# Mutating a minibinder against Steinernema dynein light chain

Target, dynein light chain from Steinernema (possibly a single domain): MARFFESTRNLAGAEIEVKKVHMDSETRRAVTETVAESLHELPRVDFYRELSRRIKSTMDRRFGSPWHCVVGERFACNTSNDGHGYIHLKVGPYLHVIVYKTSPGPPKRTSANDKSKH

Starting binder, 73 residues: LRELLREIREAVYFFLQVVAEGPGVMFTQINGYDVEIMLDKDNNLTVTVTDENGKSRTFRKYISKEERRRLRQ

This is the structural model for those sequences.
Amino acid sequence: MARFFESTRNLAGAEIEVKKVHMDSETRRAVTETVAESLHELPRVDFYRELSRRIKSTMDRRFGSPWHCVVGERFACNTSNDGHGYIHLKVGPYLHVIVYKTSPGPPKRTSANDKSKH
Amino acid sequence: LRELLREIREAVYFFLQVVAEGPGVMFTQINGYDVEIMLDKDNNLTVTVTDENGKSRTFRKYISKEERRRLRQ
Repeated sequence: MARFFESTRNLAGAEIEVKKVHMDSETRRAVTETVAESLHELPRVDFYRELSRRIKSTMDRRFGSPWHCVVGERFACNTSNDGHGYIHLKVGPYLHVIVYKTSPGPPKRTSANDKSKH
Repeated sequence: LRELLREIREAVYFFLQVVAEGPGVMFTQINGYDVEIMLDKDNNLTVTVTDENGKSRTFRKYISKEERRRLRQ
């Protein structure tokens, strides 16, 4: 049995490699910890969807919105960010995660009544 | 509503610039609506928008690798 696999089990058993980061250490740690917890907790069915949702939700709650999360297997080589917080992780041999924040502009909170007219 | 559609369109463009091949998923929330963007292995793009009441609307479109490359330029 692989000792590294067992020693990272609380981190969900997969290696997390930071490919690119533009965020402070506390925010970065929150992302990587959330990924590790999700790898342990989430079922494999709809894993990409649930992982993306879990990360976005956690970051919004802890650090204020709006955060965004992309999960996939093959990302393009050329990605850009706007400097408001960005991290690109490789998780295991083929999974990639990008988490980033956009500026909190003066967003209009849409009430349910506009949607009910739809 | 126009602002919502614009922000969704921008999120889709960013997603397609990042994800070279499926599978890939992006989850975000825009103006209180949950927005899920997915690309599968067969190049089908699916955007699901869910309102506060849990009512969802799904849009599907095939978008080839070649078309996605053009968007990244």

The site centers on a target strand, W67 to G72, which pairs with the binder's first strand. The binder's first helix meets hydrophobic target residues V70, F75, I98 and Y100, and its next loop follows target E73 to A76. A target helix presents positively charged R49, R53 and K56.

All structures and outcomes here are computed, with no experimental check. Each variant mutates the baseline, the best binder so far.

## 1. E52G

What happens when a binder loop glutamate becomes glycine?

Prediction: E52G ranks about the same and is not kept. Neither residue holds a steady contact with the target, so there is apparently little to lose.

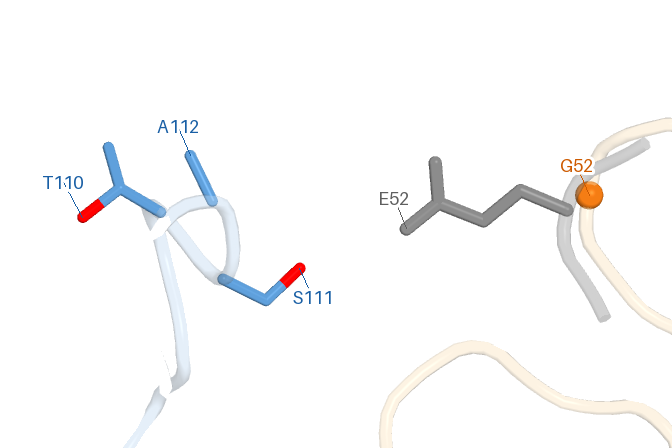
E52G near target T110, S111 and A112, with the old side chain gray, the new residue orange and target residues blue. These views use one predicted model apiece and draw its polar contacts as dashes; the text counts only contacts that most of the models share.

## 2. N31S+R57P

How do a loop serine and a proline in the fourth strand fare?

Prediction: The effect is neutral, and the baseline stands. Binder N31 only grazes target K108, while S31 has no lasting contact. Position 57 stays off the interface. Elsewhere, binder M26 loses its packing against target H68.

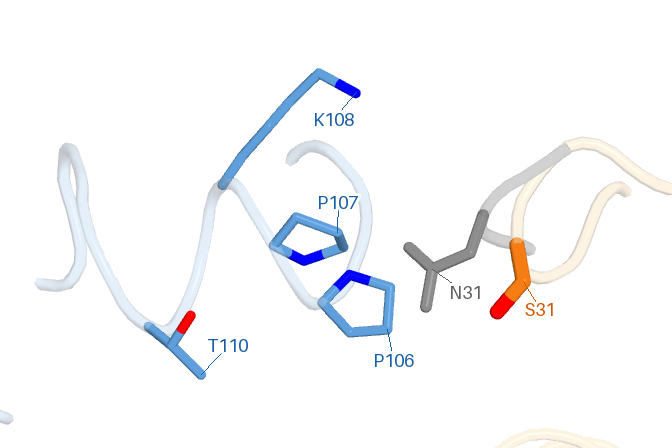
N31S beside target P106, P107, K108 and T110.

## 3. F14W+R57H

What follows from a larger ring in the first helix and a histidine in the fourth strand?

Prediction: The ranking hardly moves, and neither mutation is kept. Tryptophan retains the phenylalanine's contact with target Y100 and also reaches V70, while binder M26 again loses target H68. Position 57 remains uninvolved.

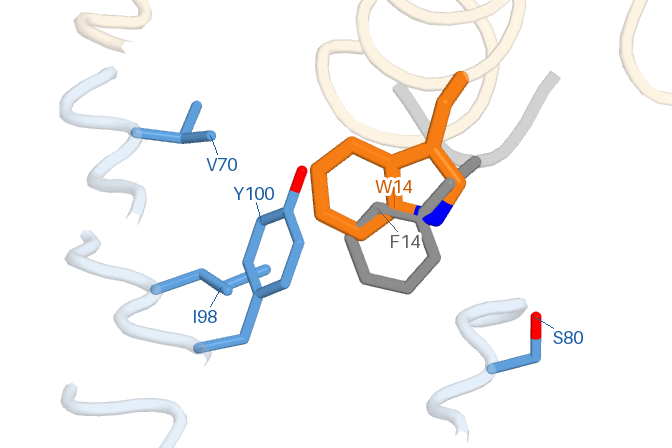
F14W among target V70, S80, I98 and Y100.

## 4. E21R

Does reversing a charge in the loop after the first helix matter?

Prediction: Modelled binding is about the same, so E21 stays. Arginine still lies against target R74 but loses the glutamate's salt bridge and backbone hydrogen bond to it. Those bonds seem to contribute little.

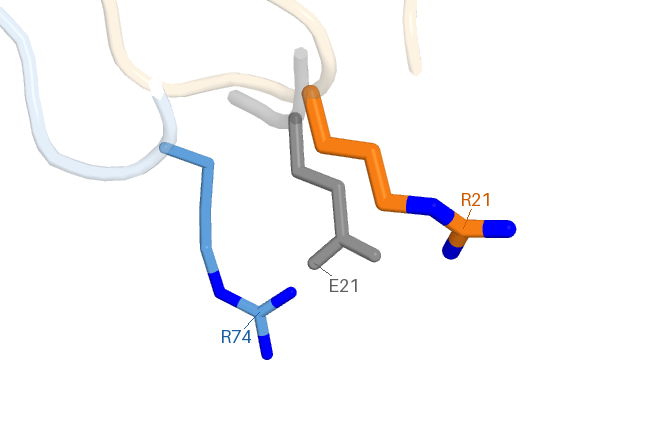
E21R next to target R74.

## 5. V18W+Y33T

What do tryptophan in the first helix and threonine in the second strand do?

Prediction: The variant ranks worse and is dropped. Binder V18 rests on target F75, T79 and I98. Tryptophan trades F75 for target Y86, and the binder shifts position, perhaps to accommodate the bulky ring. Y33T also removes contact with target K115, so the cause is not isolated.

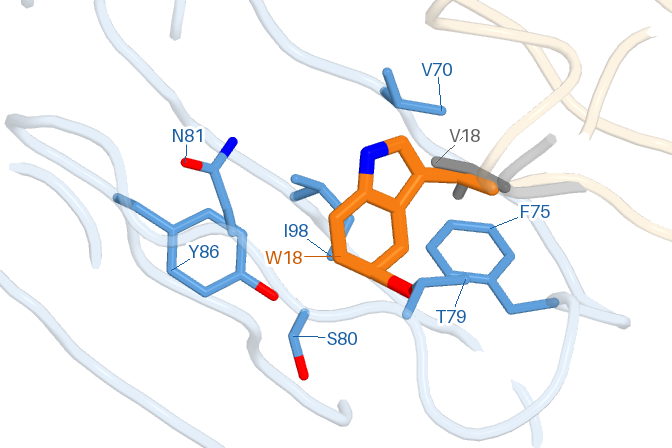
V18W with target F75, T79, Y86 and I98.

## 6. V18F+E36M+E52M

How does phenylalanine at 18 fare alongside methionines in the second strand and a loop?

Prediction: The modelled interface deteriorates, leaving the baseline in place. Binder F18 keeps target F75 and I98 and exchanges T79 for V70 and N78. Binder M36 still touches target R49 but cannot form the glutamate's salt bridge, and position 52 stays out of contact. Either ring bulk or the lost charge pair could be responsible.

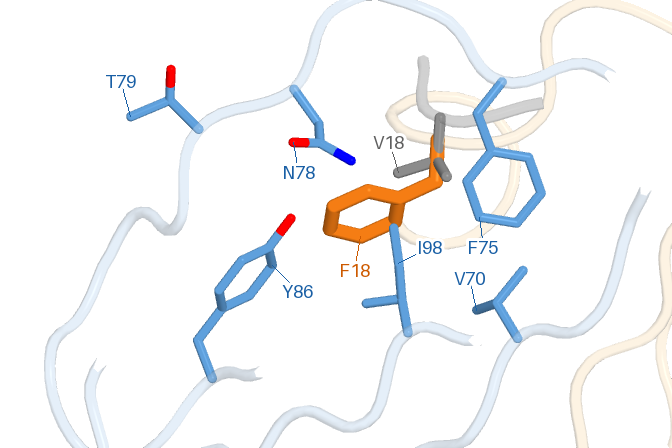
V18F with target V70, F75, N78 and I98.

## 7. Q29E

What does a negative charge in the first strand do?

Prediction: Q29E ranks better and becomes the baseline. Glutamine only brushes target K56, whereas glutamate forms a salt bridge with it. That attraction may outweigh both the nearby negative charge of target D60 and a lost hydrogen bond from the binder's F27 backbone to target S52.

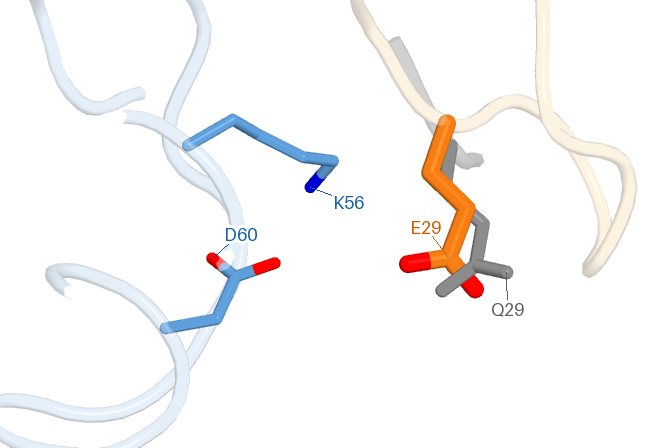
Q29E near target K56 and D60.

## 8. V18L+P23A

What comes of leucine at 18 and alanine in place of a loop proline?

Prediction: The pair is predicted to boost binding, and both are carried forward. In the baseline, binder V18 packs only against target F75. Leucine adds V70 and I98, plausibly because it offers reach without a rigid ring.

Binder A23 keeps target F4, Y48 and the backbone pairing with E73, and swaps packing on E73 for another hydrogen bond, which alanine's backbone NH may permit. Binder E21 loses its backbone bond to target R74. Either mutation could account for the gain.

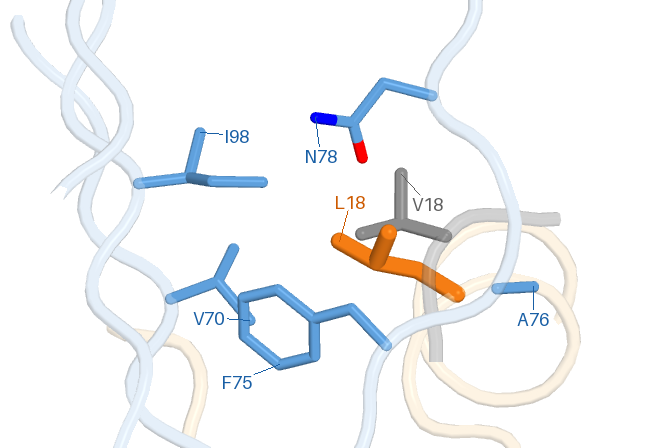
V18L among target V70, F75, A76 and I98.

## 9. A20S+F27Q+M38E

What if three nonpolar residues, in the loop and the first two strands, turn polar?

Prediction: The modelled interface improves, and all three join the baseline. Binder S20 adds a hydrogen bond to the backbone of target R74. Binder Q27 preserves the ring's packing on target S52, R53 and K56 while hydrogen bonding to S52. Position 38 exchanges contact with target F4 for a salt bridge to R49. Polar groups seem to suit this charged surface, though the credit cannot be divided.

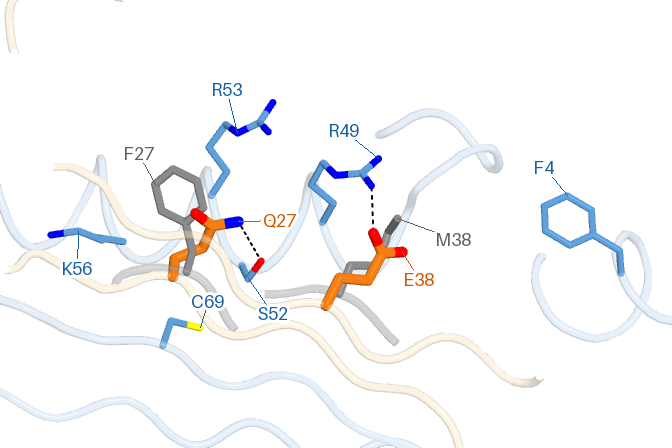
F27Q+M38E with target F4, R49, S52, R53 and K56.

## 10. F14L+L18E+E38M

How do leucine and glutamate in the first helix combine with a return to methionine at 38?

Prediction: The predicted effect is negative, and the variant is discarded. Position 14 loses target Y100. Binder E18 keeps its backbone bond to target A76 but gives up V70, F75 and I98, a greasy patch that probably disfavors charge. Binder M38 touches target R49 without a salt bridge. Any of these losses may contribute.

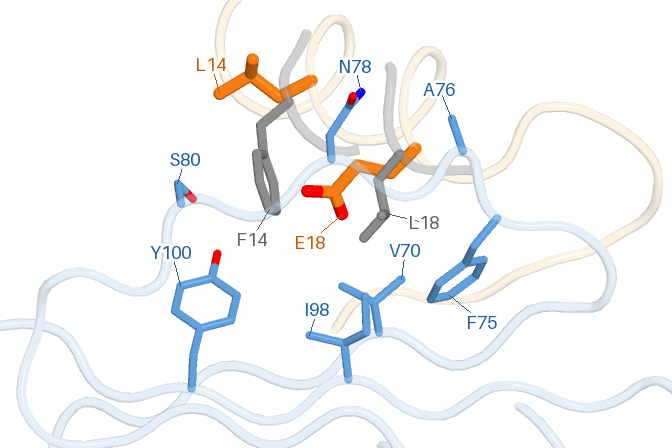
F14L+L18E with target V70, F75, I98 and Y100.

## 11. G24H

What happens when the first strand's glycine gains a side chain?

Prediction: G24H is predicted to diminish binding, so glycine stays. Glycine lightly touches target Y48, V71 and G72. Histidine presses on target G72 and F75 and hydrogen bonds to the backbone of E73 and R74. However, binder S20 loses a hydrogen bond to R74, and binder E21 stops packing against it. The ring may crowd the neighboring loop.

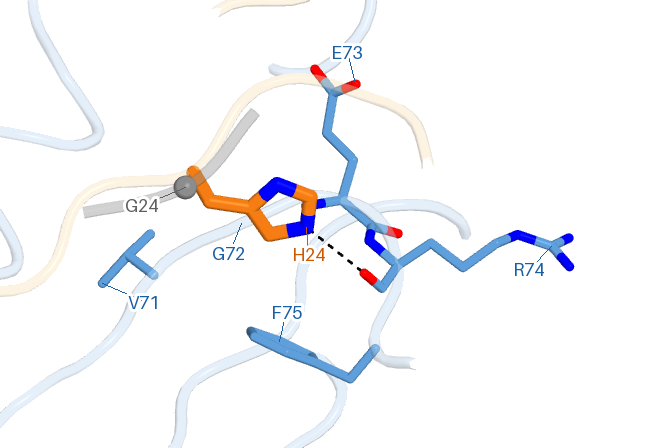
G24H beside target V71 through F75.

## 12. E29Q

What does restoring glutamine at 29 do now?

Prediction: The variant ranks about level, and E29 stays. The salt bridge to target K56 disappears, as does the like charge near D60, while contact with target P66 persists. Attraction and repulsion may roughly cancel, but the contacts do not explain why glutamate helps in variant 7 and seems dispensable here.

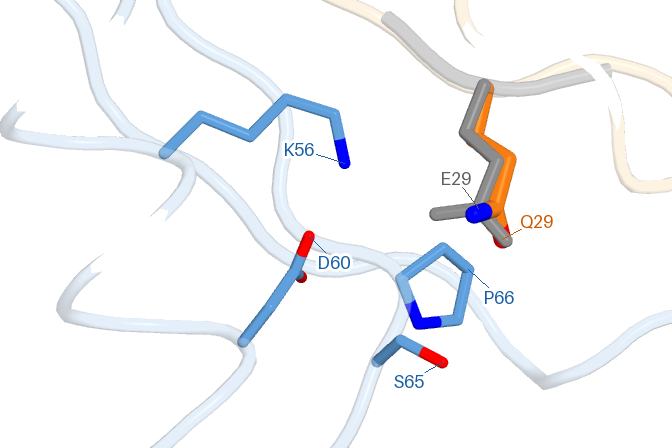
E29Q with target K56, D60 and P66.

## 13. A23F

How does an aromatic ring fare at loop position 23?

Prediction: Computed binding is essentially unchanged, and alanine remains. Phenylalanine keeps target Y48 and adds packing on F5 and E73, but loses one hydrogen bond to E73. Binder E38 gains a salt bridge to target R3, while binder S20 loses its hydrogen bonds to target R74. These changes may offset each other.

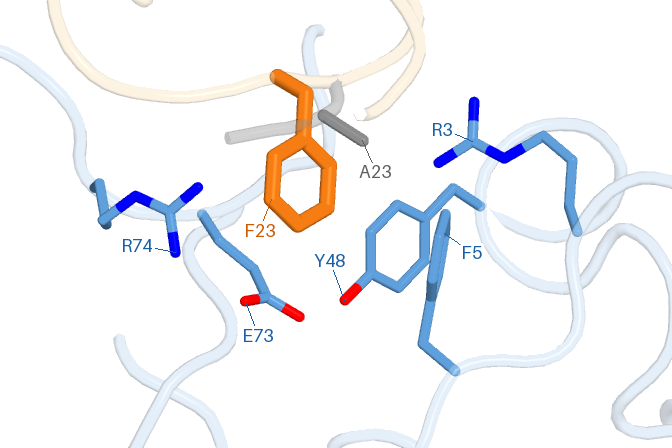
A23F among target F5, Y48, E73 and R74.

## 14. E38K

What follows from reversing a charge in the second strand?

Prediction: E38K ranks much the same and is not adopted. Lysine replaces the salt bridge to target R49 with one to target D46, although it sits near R49's positive charge. Having both partners nearby may let this position take either charge.

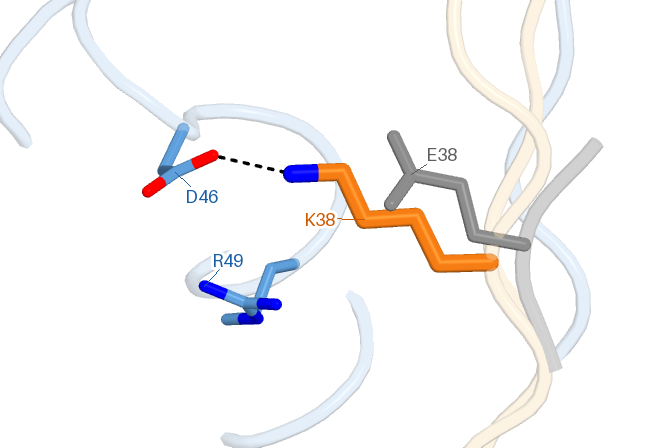
E38K near target D46 and R49.

## 15. V19A+A23P+Q27N

What do shorter side chains at 19 and 27 do alongside the original loop proline?

Prediction: Predicted binding is weaker, and the baseline holds. Binder A19 no longer reaches target F75, and binder P23 forfeits a hydrogen bond to target E73. Binder N27 keeps the glutamine's contacts and adds a backbone bond to target S52, but binder S20 lets go of target R74 and A76. A disturbed loop is a plausible cause, though no mutation is isolated.

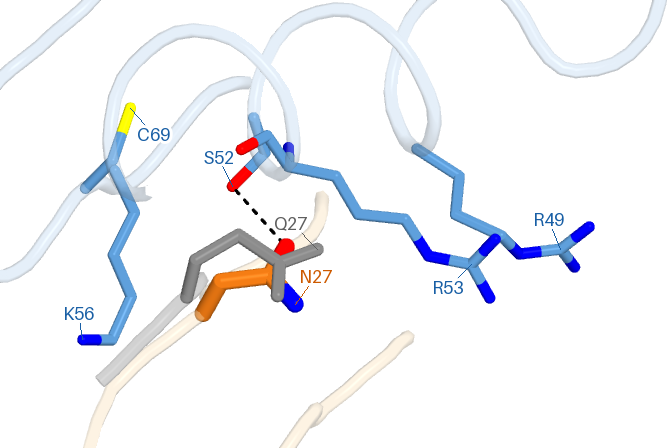
Q27N with target S52, R53, K56 and C69.

## 16. E21D

Does shortening the loop's acidic side chain matter?

Prediction: The effect is neutral, and E21 is retained. Aspartate still touches target R74 but loses the salt bridge. As with E21R, this charge pair appears dispensable.

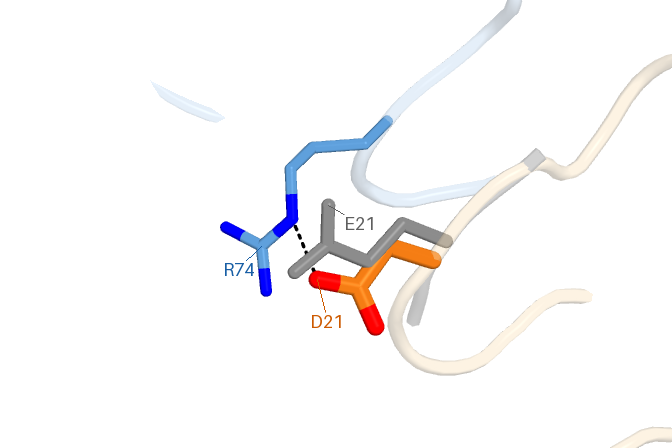
E21D next to target R74.

## 17. L18Y+V25M

How do tyrosine in the first helix and methionine in the first strand fare?

Prediction: The pair ranks worse and is set aside. Binder Y18 keeps target F75 and I98 but exchanges V70 for N78. Binder M25 matches valine's contacts with target Y48, R49 and V71. A poorly fitting ring would agree with variants 5 and 6, although methionine may share the responsibility.

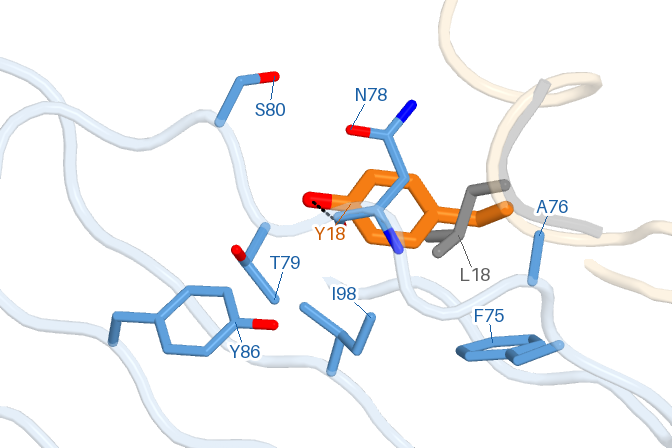
L18Y with target F75, N78 and I98.

## The final design

The best design is variant 9, which carries V18L+A20S+P23A+F27Q+Q29E+M38E relative to the start. It ranks far better than the starting binder, and its interface is predicted with confidence.

Final sequence: LRELLREIREAVYFFLQLVSEGAGVMQTEINGYDVEIELDKDNNLTVTVTDENGKSRTFRKYISKEERRRLRQ

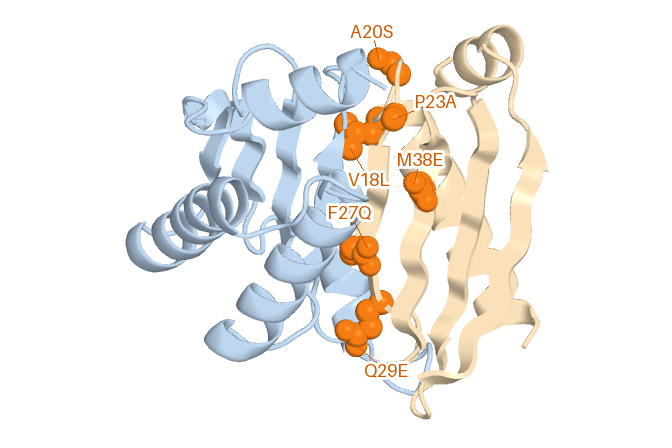
The final complex, with the target pale blue, the binder pale orange and side chains that differ from the start as orange spheres.

## What this target wants

The predictions favor a binder strand whose positions 25 and 27 pair with the backbone of target V71 and C69, beside a hydrophobic cluster. Binder F14 covers target Y100, binder F15 and M26 meet target V70, and binder V19 meets target F75. Leucine is the favored residue at 18, where it spans target V70, F75 and I98.

Around this core, the predictions favor small loop residues, S20 and A23, that hydrogen bond to target R74 and E73. They also favor a polar face toward the target helix: binder Q27 at target S52, binder E36 and E38 at target R49, and, less consistently, binder E29 at target K56. Most of these preferences come from combined mutations, and binder positions 21, 23 and 38 each tolerate other residues.

The predictions argue against histidine in place of binder G24. They also disfavor aromatic or acidic residues at 18, although these only ever appear alongside other mutations.